# Editing a minibinder against a Pseudomonas response regulator

The target is a response regulator from Pseudomonas.

Target sequence: MGAGPAVLHVLLVEDDSTLRLLACEAIEALGHRAHACESAEAAEQMLRANAFQVLLSDVGLGGRSGLELARQVRDEYSGMHLVLASGHAVDLTREGLGMARLLPKPYDLAQLSALLGELAK

Starting binder sequence: SERREARAAFQAVRDRLESSSIDEIAREISRIIVPRISRRSARRFERLAEDIRQGRLPGPGANTEQGKRAALRRFLDGAEELAELMIDKRNPNE

Structure prediction before any mutation:
């Protein structure tokens, strides 16, 4: 009855160009699809043009915050997994994002791989 | 083995990270990783390497020699992680 592991379409929002590139390549190497952008504004455009299963967003973006973006996705794209990357503690429940996962920064590619494997079950 | 070869190549670059020129280190990292990734990804790696060389990454000190070497260290460490992932994908039981 079980299907094979799901292929996730990930929207990666990360303003660090090194981490953005490496995470995008790791996601695709693991058999998933990735679209990467550097801002919440670009992510919003991608969301209108494509369907995604996962938002992986840095909280601390240069403009509109990743928390604001995640709340919009929570409200408008009810089936998406939400992952927020942060270098400091964030009370996701208080932010209205109790359904989201927190990915502590700095994270490495092994942590990303484990997270995606868990979500693809 | 491919894994041993990759580790040795990255270690050789790491050993020279503080003594060789920025341009030489960036080129060596690209030489190791580019054959293991797609052509699209290779172009992106080359753009990142150029941004490091020109000091165009955000952050204090990005245009200094010290800042460029710190960025190259991050680039080197990330490239090695990605190479290991790609090698593991081709050799899943190793």
């Amino acid at each position: 009855m079980g299907a094979g592991p799901a292929v996730l379409h990930v929207l990666l929002v990360e303003d660090d160009s090194t981490l953005r590139l490496l995470a995008c390549e790791a996601i695709e190497a693991l058999g998933h699809r990735a679209h990467a952008c550097e801002s919440a504004e670009a992510a919003e455009q991608m969301l209108r043009a494509n369907a995604f299963q996962v938002l992986l967003s840095d909280v601390g973006l240069g403009g509109r915050s990743g928390l604001e973006l995640a709340r919009q996705v929570r409200d408008e794209y009810s089936g998406m997994h939400l992952v927020l990357a942060s270098g400091h503690a964030v009370d996701l429940t208080r932010e209205g994002l109790g359904m989201a996962r927190l990915l502590p920064k700095p994270y490495d590619l092994a942590q990303l791989s484990a997270l995606l494997g868990e979500l693809a079950k | 083995s491919e894994r041993r070869e990759a580790r040795a190549a990255f270690q050789a670059v790491r050993d020279r990270l503080e003594s060789s020129s920025i341009d030489e280190i960036a080129r060596e990292i690209s030489r190791i990783i580019v054959p293991r990734i797609s052509r699209r990804s290779a172009r992106r790696f080359e753009r990142l390497a150029e941004d490091i060389r020109q000091g165009r990454l955000p952050g204090p000190g990005a245009n200094t020699e010290q800042g460029k070497r710190a960025a190259l260290r991050r680039f080197l460490d990330g490239a090695e992680e990605l190479a290991e992932l790609m090698i593991d994908k081709r050799n899943p039981n190793e």

Every structure and outcome here is a computed prediction, with no experiment behind it.

## Mutant 1: L48D

If the starting design, our current lead, acquires L48D, which way is binding predicted to move?

Result: Sharply downward. In the binder's third helix, L48 rests against target T18 and L21, whereas the mutant has no reliable placement. Aspartate probably suffers by putting a charge against nonpolar surface.

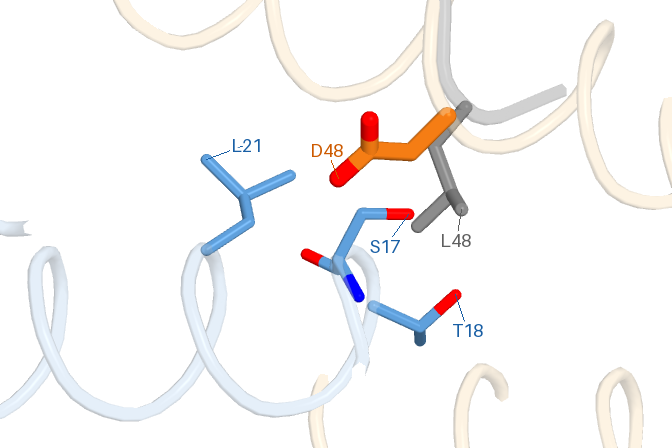
L48D near target S17, T18 and L21, with the old side chain gray, the new one orange and target residues blue. In every panel, a dashed line is a polar contact in that particular model; the text goes by what most predictions agree on, which may be fewer bonds.

## Mutant 2: L48M, R74K, L82N

Is predicted binding preserved with L48M, R74K and L82N?

Result: No, it is greatly reduced. Besides changing L48, this alters two fourth-helix residues: R74, salt-bridged to target D16, and L82, which lies against target L22 and E25. No convincing complex emerges. Polar asparagine may spoil the packing, but no edit is isolated.

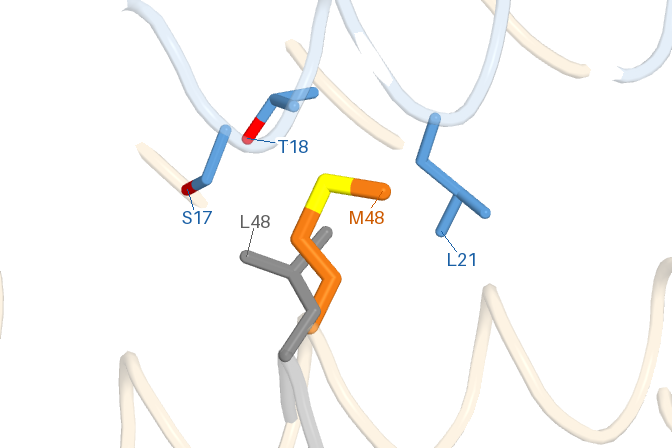
L48M overlaid on the lead's pose, near target S17, T18 and L21.

## Mutant 3: S41L, T64S, K89M

Would we regret ordering S41L, T64S and K89M?

Result: Probably; predicted binding gets worse. Binder S41, in the third helix, hydrogen-bonds to target E25, and K89, in the fourth, to the target's A29 backbone. Loop residue T64 has no steady partner. The mutant's placement is uncertain, perhaps because leucine and methionine side chains cannot donate those bonds.

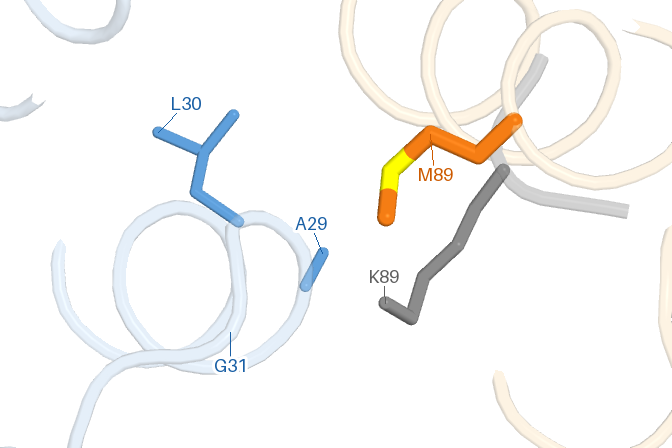
K89M near target A29, L30 and G31.

## Mutant 4: R74Y, M86D

If we introduce R74Y and M86D, should we expect improvement?

Result: No, expect a steep decline. Tyrosine cannot keep R74's salt bridge to target D16, and aspartate puts a charge where M86 meets target A29. Either could explain why the mutant finds no dependable fit.

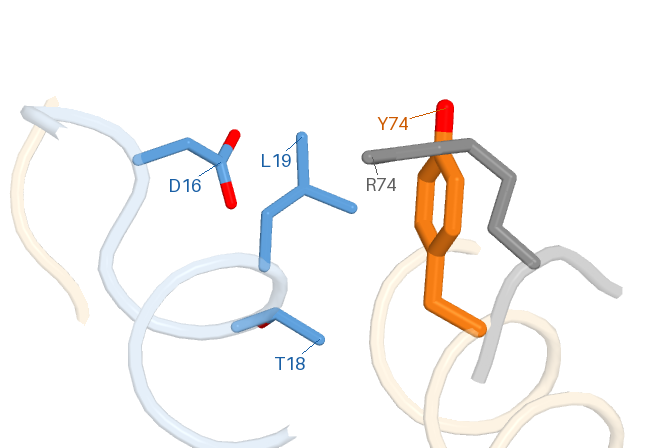
R74Y near target D16, T18 and L19.

## Mutant 5: E81K, K89I

Assume E81K and K89I are introduced. Is binding predicted to drop?

Result: Yes, it is predicted to drop. Binder E81 sits beside the like-charged target D108, so lysine might seem a natural partner. Yet E81 also leans on target D108 and L109 and hydrogen-bonds to the L109 backbone. Losing that bond, or K89's bond to target A29, may account for the mutant's uncertain placement.

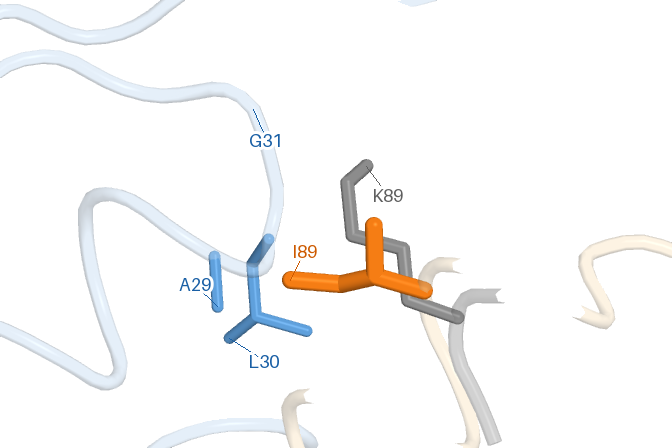
K89I overlaid on the lead's pose, near target A29, L30 and G31.

## Mutant 6: A79S

Suppose the current lead acquires A79S. Where does predicted binding go?

Result: Far downward. In the binder's fourth helix, A79 only grazes target L22, yet the serine mutant cannot be placed with confidence. So faint a contact does not explain the loss.

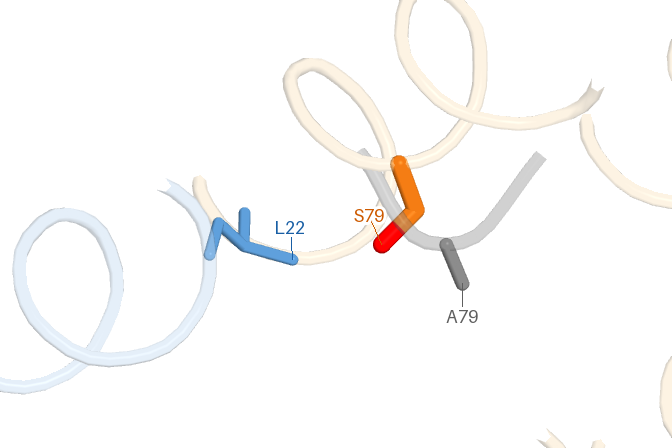
A79S beside target L22.

## Mutant 7: F45Y

Is predicted binding preserved in the F45Y mutant?

Result: Preserved and improved. In the third helix, F45 presses against target L21 and L22, while tyrosine only brushes L21. Binder L48 also loses target T18, and binder K89 loses target A29. These contacts do not explain the gain, but F45Y enters the current lead.

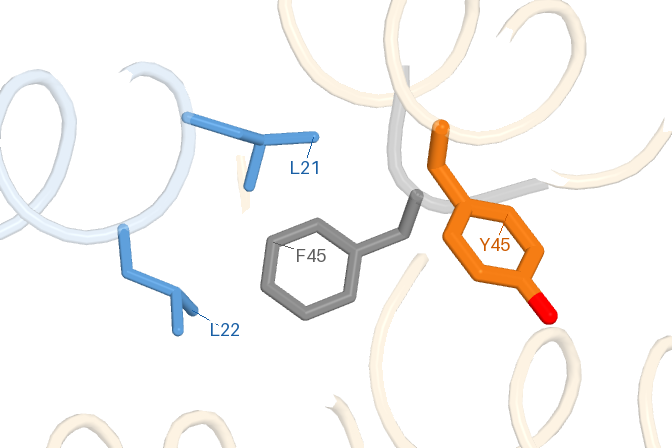
F45Y beside target L21 and L22.

## Mutant 8: L82F

Is L82F an edit we would regret ordering?

Result: Probably; modelled binding gets much worse. In the current lead, L82 nestles among target L22, E25, A26 and L109. The mutant has no credible docking, suggesting that this site needs leucine's shape as well as its hydrophobicity.

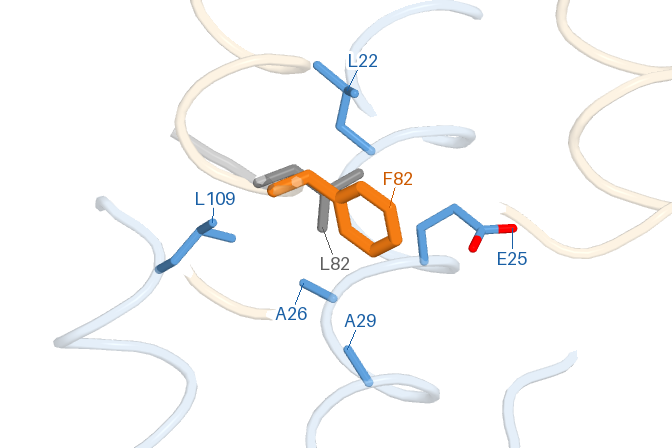
L82F among target L22, E25, A26, A29 and L109.

## Mutant 9: S41F

Should we expect S41F to improve the binder?

Result: No, expect a large decline. The small S41 sits against target E25 and hydrogen-bonds to it, while the mutant's position is unresolved. Like leucine earlier, phenylalanine removes the hydroxyl and adds bulk, and either change could be costly.

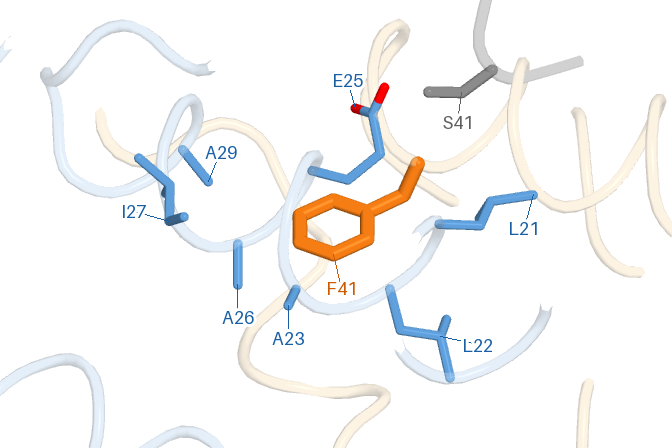
S41F overlaid on the lead's pose, near target L21, L22, E25 and A29.

## Mutant 10: E5R, A70K, L85Y

With E5R, A70K and L85Y, is binding predicted to drop?

Result: No, it is predicted to rise. In the fourth helix, L85 contacts target A26, L30 and L109; tyrosine trades A26 for A29. Binder positions 5 and 70 have no steady partners before or after. Elsewhere, binder R44 gains a salt bridge to target E25, while binder F75 loses its packing against target T18 and L21. Tyrosine is a plausible contributor, though not tested alone. All three edits carry forward.

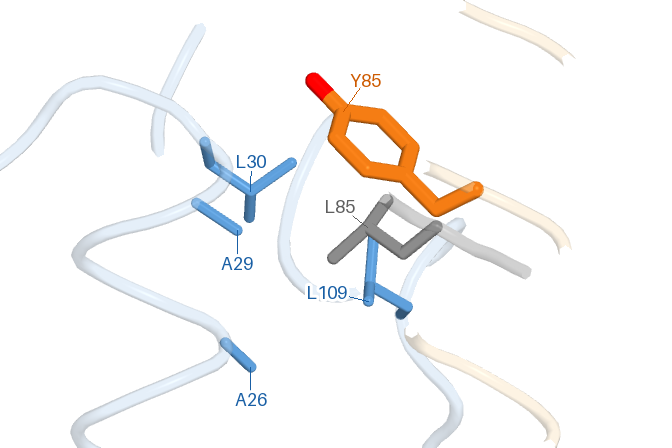
L85Y near target A26, A29, L30 and L109.

## Mutant 11: Y45F, R74D, D77R

If the current lead acquires Y45F, R74D and D77R, which way does predicted binding move?

Result: Strongly upward. Restored F45 covers target L21, L22 and E25, as Y45 does by this stage. D74 still contacts target L19 but replaces the salt bridge to target D16 with a nearby like charge. Binder K70 now supplies that bridge, and R77 skims target L19 and Y107. The handover may offset the repulsion, though credit cannot be divided. All three edits are kept.

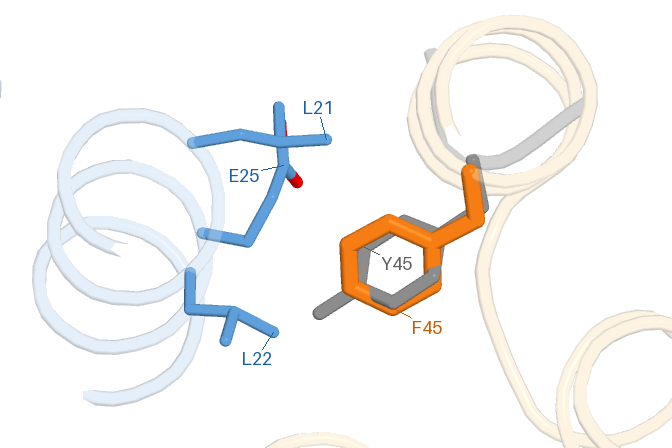
Y45F beside target L21, L22 and E25.

## Mutant 12: A71F, L82Q, Y85A

Does predicted binding hold up under A71F, L82Q and Y85A?

Result: No, it falls heavily. Binder A71 lightly touches target T18, L82 now makes only glancing contacts, and Y85 covers target A29, L30 and L109. No trustworthy complex results, possibly because of crowding at 71, polarity at 82 or the missing ring at 85.

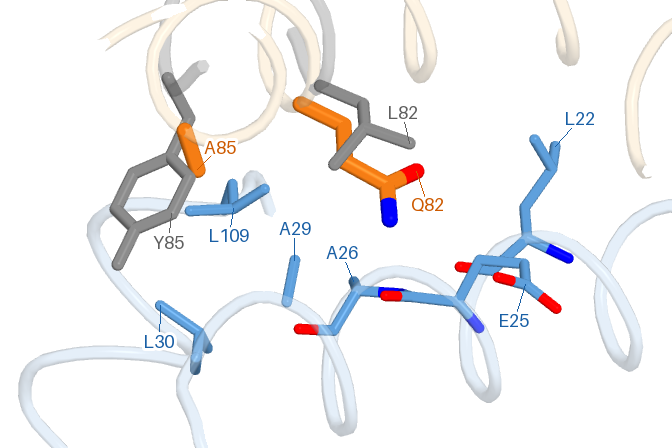
L82Q and Y85A overlaid on the lead's pose, near target E25, A29, L30 and L109.

## Mutant 13: M86H, D88L

Would we regret ordering M86H with D88L?

Result: No, predicted binding improves. Histidine, like methionine, only grazes target A29, and position 88 has no steady contact either way. The benefit may be indirect, since binder L82 settles against target E25 and binder Y85 gains a hydrogen bond to the target's A29 backbone. Both edits join the current lead.

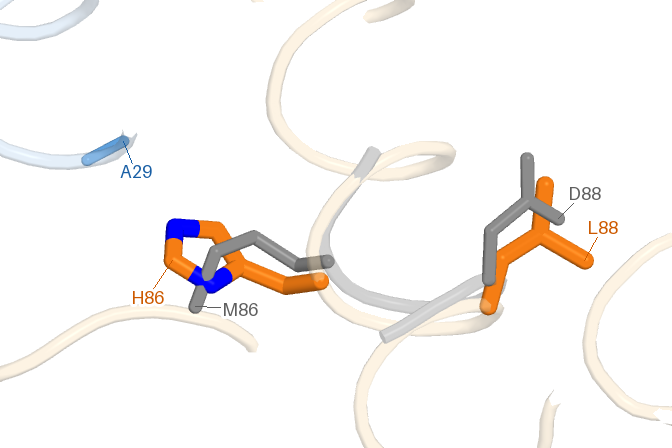
M86H and D88L with target A29.

## Mutant 14: A71L, L82M, Y85I

If we introduce A71L, L82M and Y85I, should we expect a better binder?

Result: No, expect a severe decline. Isoleucine cannot reproduce Y85's hydrogen bond to target A29, methionine reshapes the side chain facing target E25 and A26, and leucine adds bulk near target T18. Any of these might leave the mutant without a reliable fit.

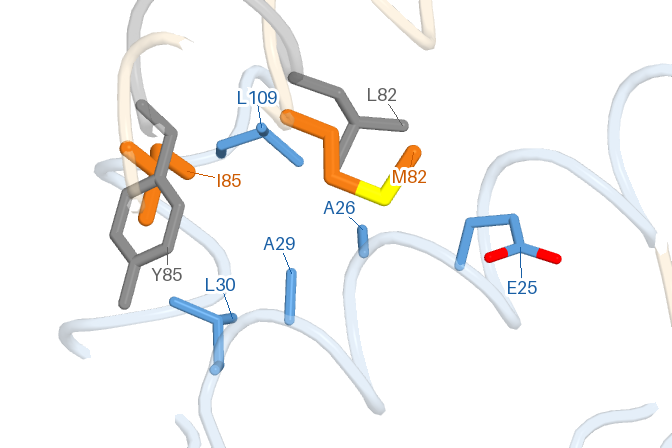
L82M and Y85I near target E25, A26, A29, L30 and L109.

## Mutant 15: A71Y, F75V, L82N

Assume A71Y, F75V and L82N are introduced. Is binding predicted to drop?

Result: Yes, and by a lot. Binder A71 and F75 both brush target T18, while L82 rests on target E25 and A26. The mutant's placement is doubtful. Losing L82 is again a suspect, although the accompanying edits could also matter.

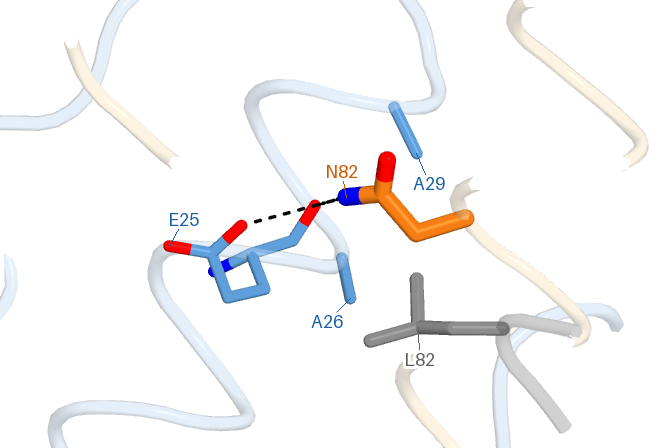
L82N near target E25, A26 and A29.

## Mutant 16: P58Q, L82K, Y85E

Where would P58Q, L82K and Y85E take predicted binding?

Result: A long way down. Binder P58 meets target S17 from a loop, while L82 and Y85 cover the largely nonpolar patch around target A26, L30 and L109. No convincing arrangement appears, plausibly because burying charges there is costly.

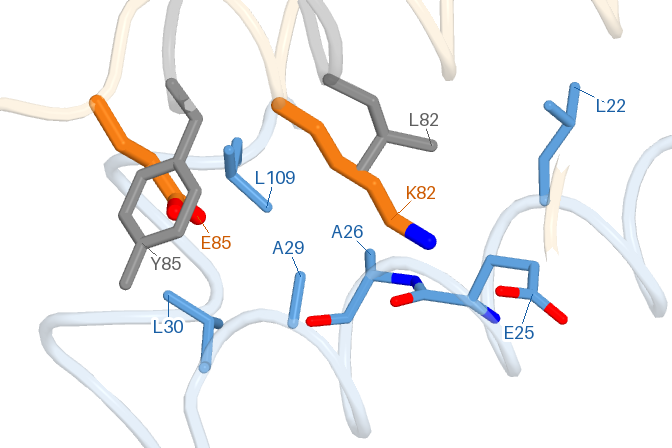
Y85E and L82K overlaid on the lead's pose, near target E25, A26, L30 and L109.

## Mutant 17: P58L

Is predicted binding preserved with P58L?

Result: Yes, essentially unchanged. Proline rests against target S17, whereas leucine makes a backbone hydrogen bond with S17 and reaches target E38. The exchange appears to be even, and the current lead keeps proline.

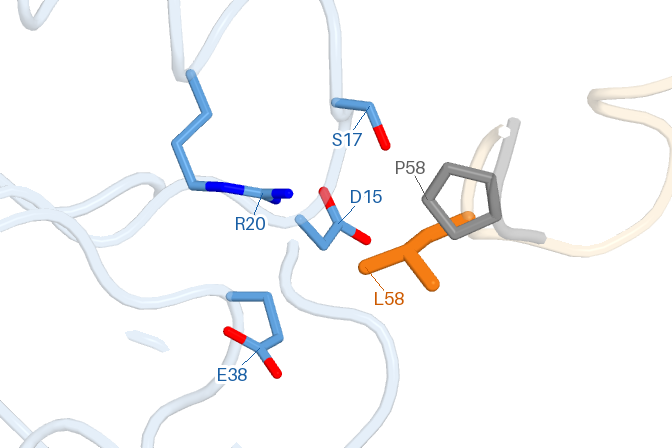
P58L near target D15, S17, R20 and E38.

## Mutant 18: L57T, K70R, Y85V

Would we regret ordering L57T, K70R and Y85V?

Result: Probably; computed binding gets worse. Loop residue L57 grazes target S17 and T18, and threonine only S17. Arginine, though still positive, loses K70's bridge to target D16, and valine retains only target L109 among Y85's partners. Binder K89 regains its bond to target A29, but binder R44 loses a bridge to target E28. The losses seem to outweigh the gain, and the edits are dropped.

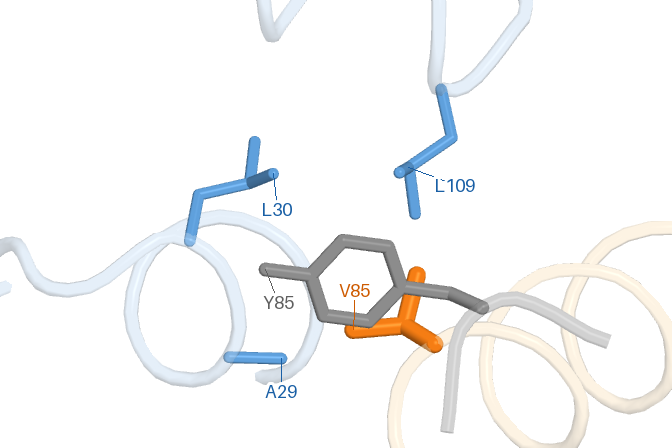
Y85V near target A29, L30 and L109.

## What this target wants from a binder

The best design is mutant 13, predicted to bind far better than the start, with a confidently modelled interface. It carries E5R, A70K, R74D, D77R, L85Y, M86H and D88L.

Final sequence: SERRRARAAFQAVRDRLESSSIDEIAREISRIIVPRISRRSARRFERLAEDIRQGRLPGPGANTEQGKRKALRDFLRGAEELAEYHILKRNPNE

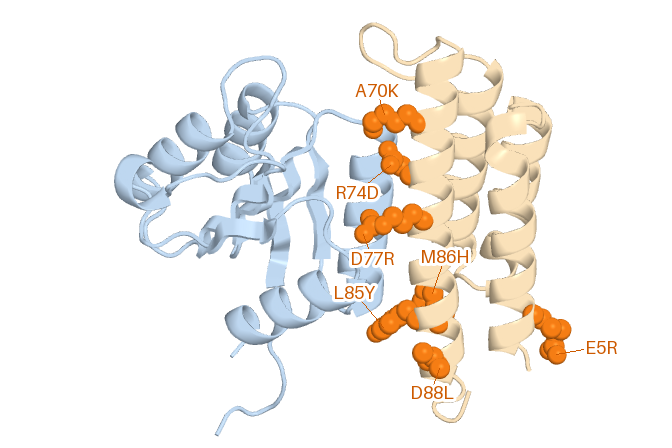
The final complex, with the target pale blue, the binder pale orange and side chains that differ from the start as orange spheres.

The predictions favor hydrophobic packing from two binder helices. F45 and L48 cover target T18, L21 and L22, with tyrosine also workable at 45. L82 meets target E25 and A26, while Y85 covers target A29, L30 and L109 and adds a hydrogen bond. Every mutant replacing L82 or Y85 fares worse, although only L82F is tested alone.

Around this core, they favor well-placed polar groups: a small serine at 41 for target E25, arginine at 44 for target E25 and E28, lysine at 70 for target D16, and glutamate at 81 for the target's L109 backbone. Nearby like charges are tolerated at binder positions 74 and 81, and loop position 58 accepts proline or leucine.

The predictions argue against aspartate at binder position 48, bulk at 41, serine at 79 and phenylalanine at 82. Less certainly, because the edits come in groups, they also discourage large side chains at 71, polar ones at 82 and giving up the tyrosine at 85.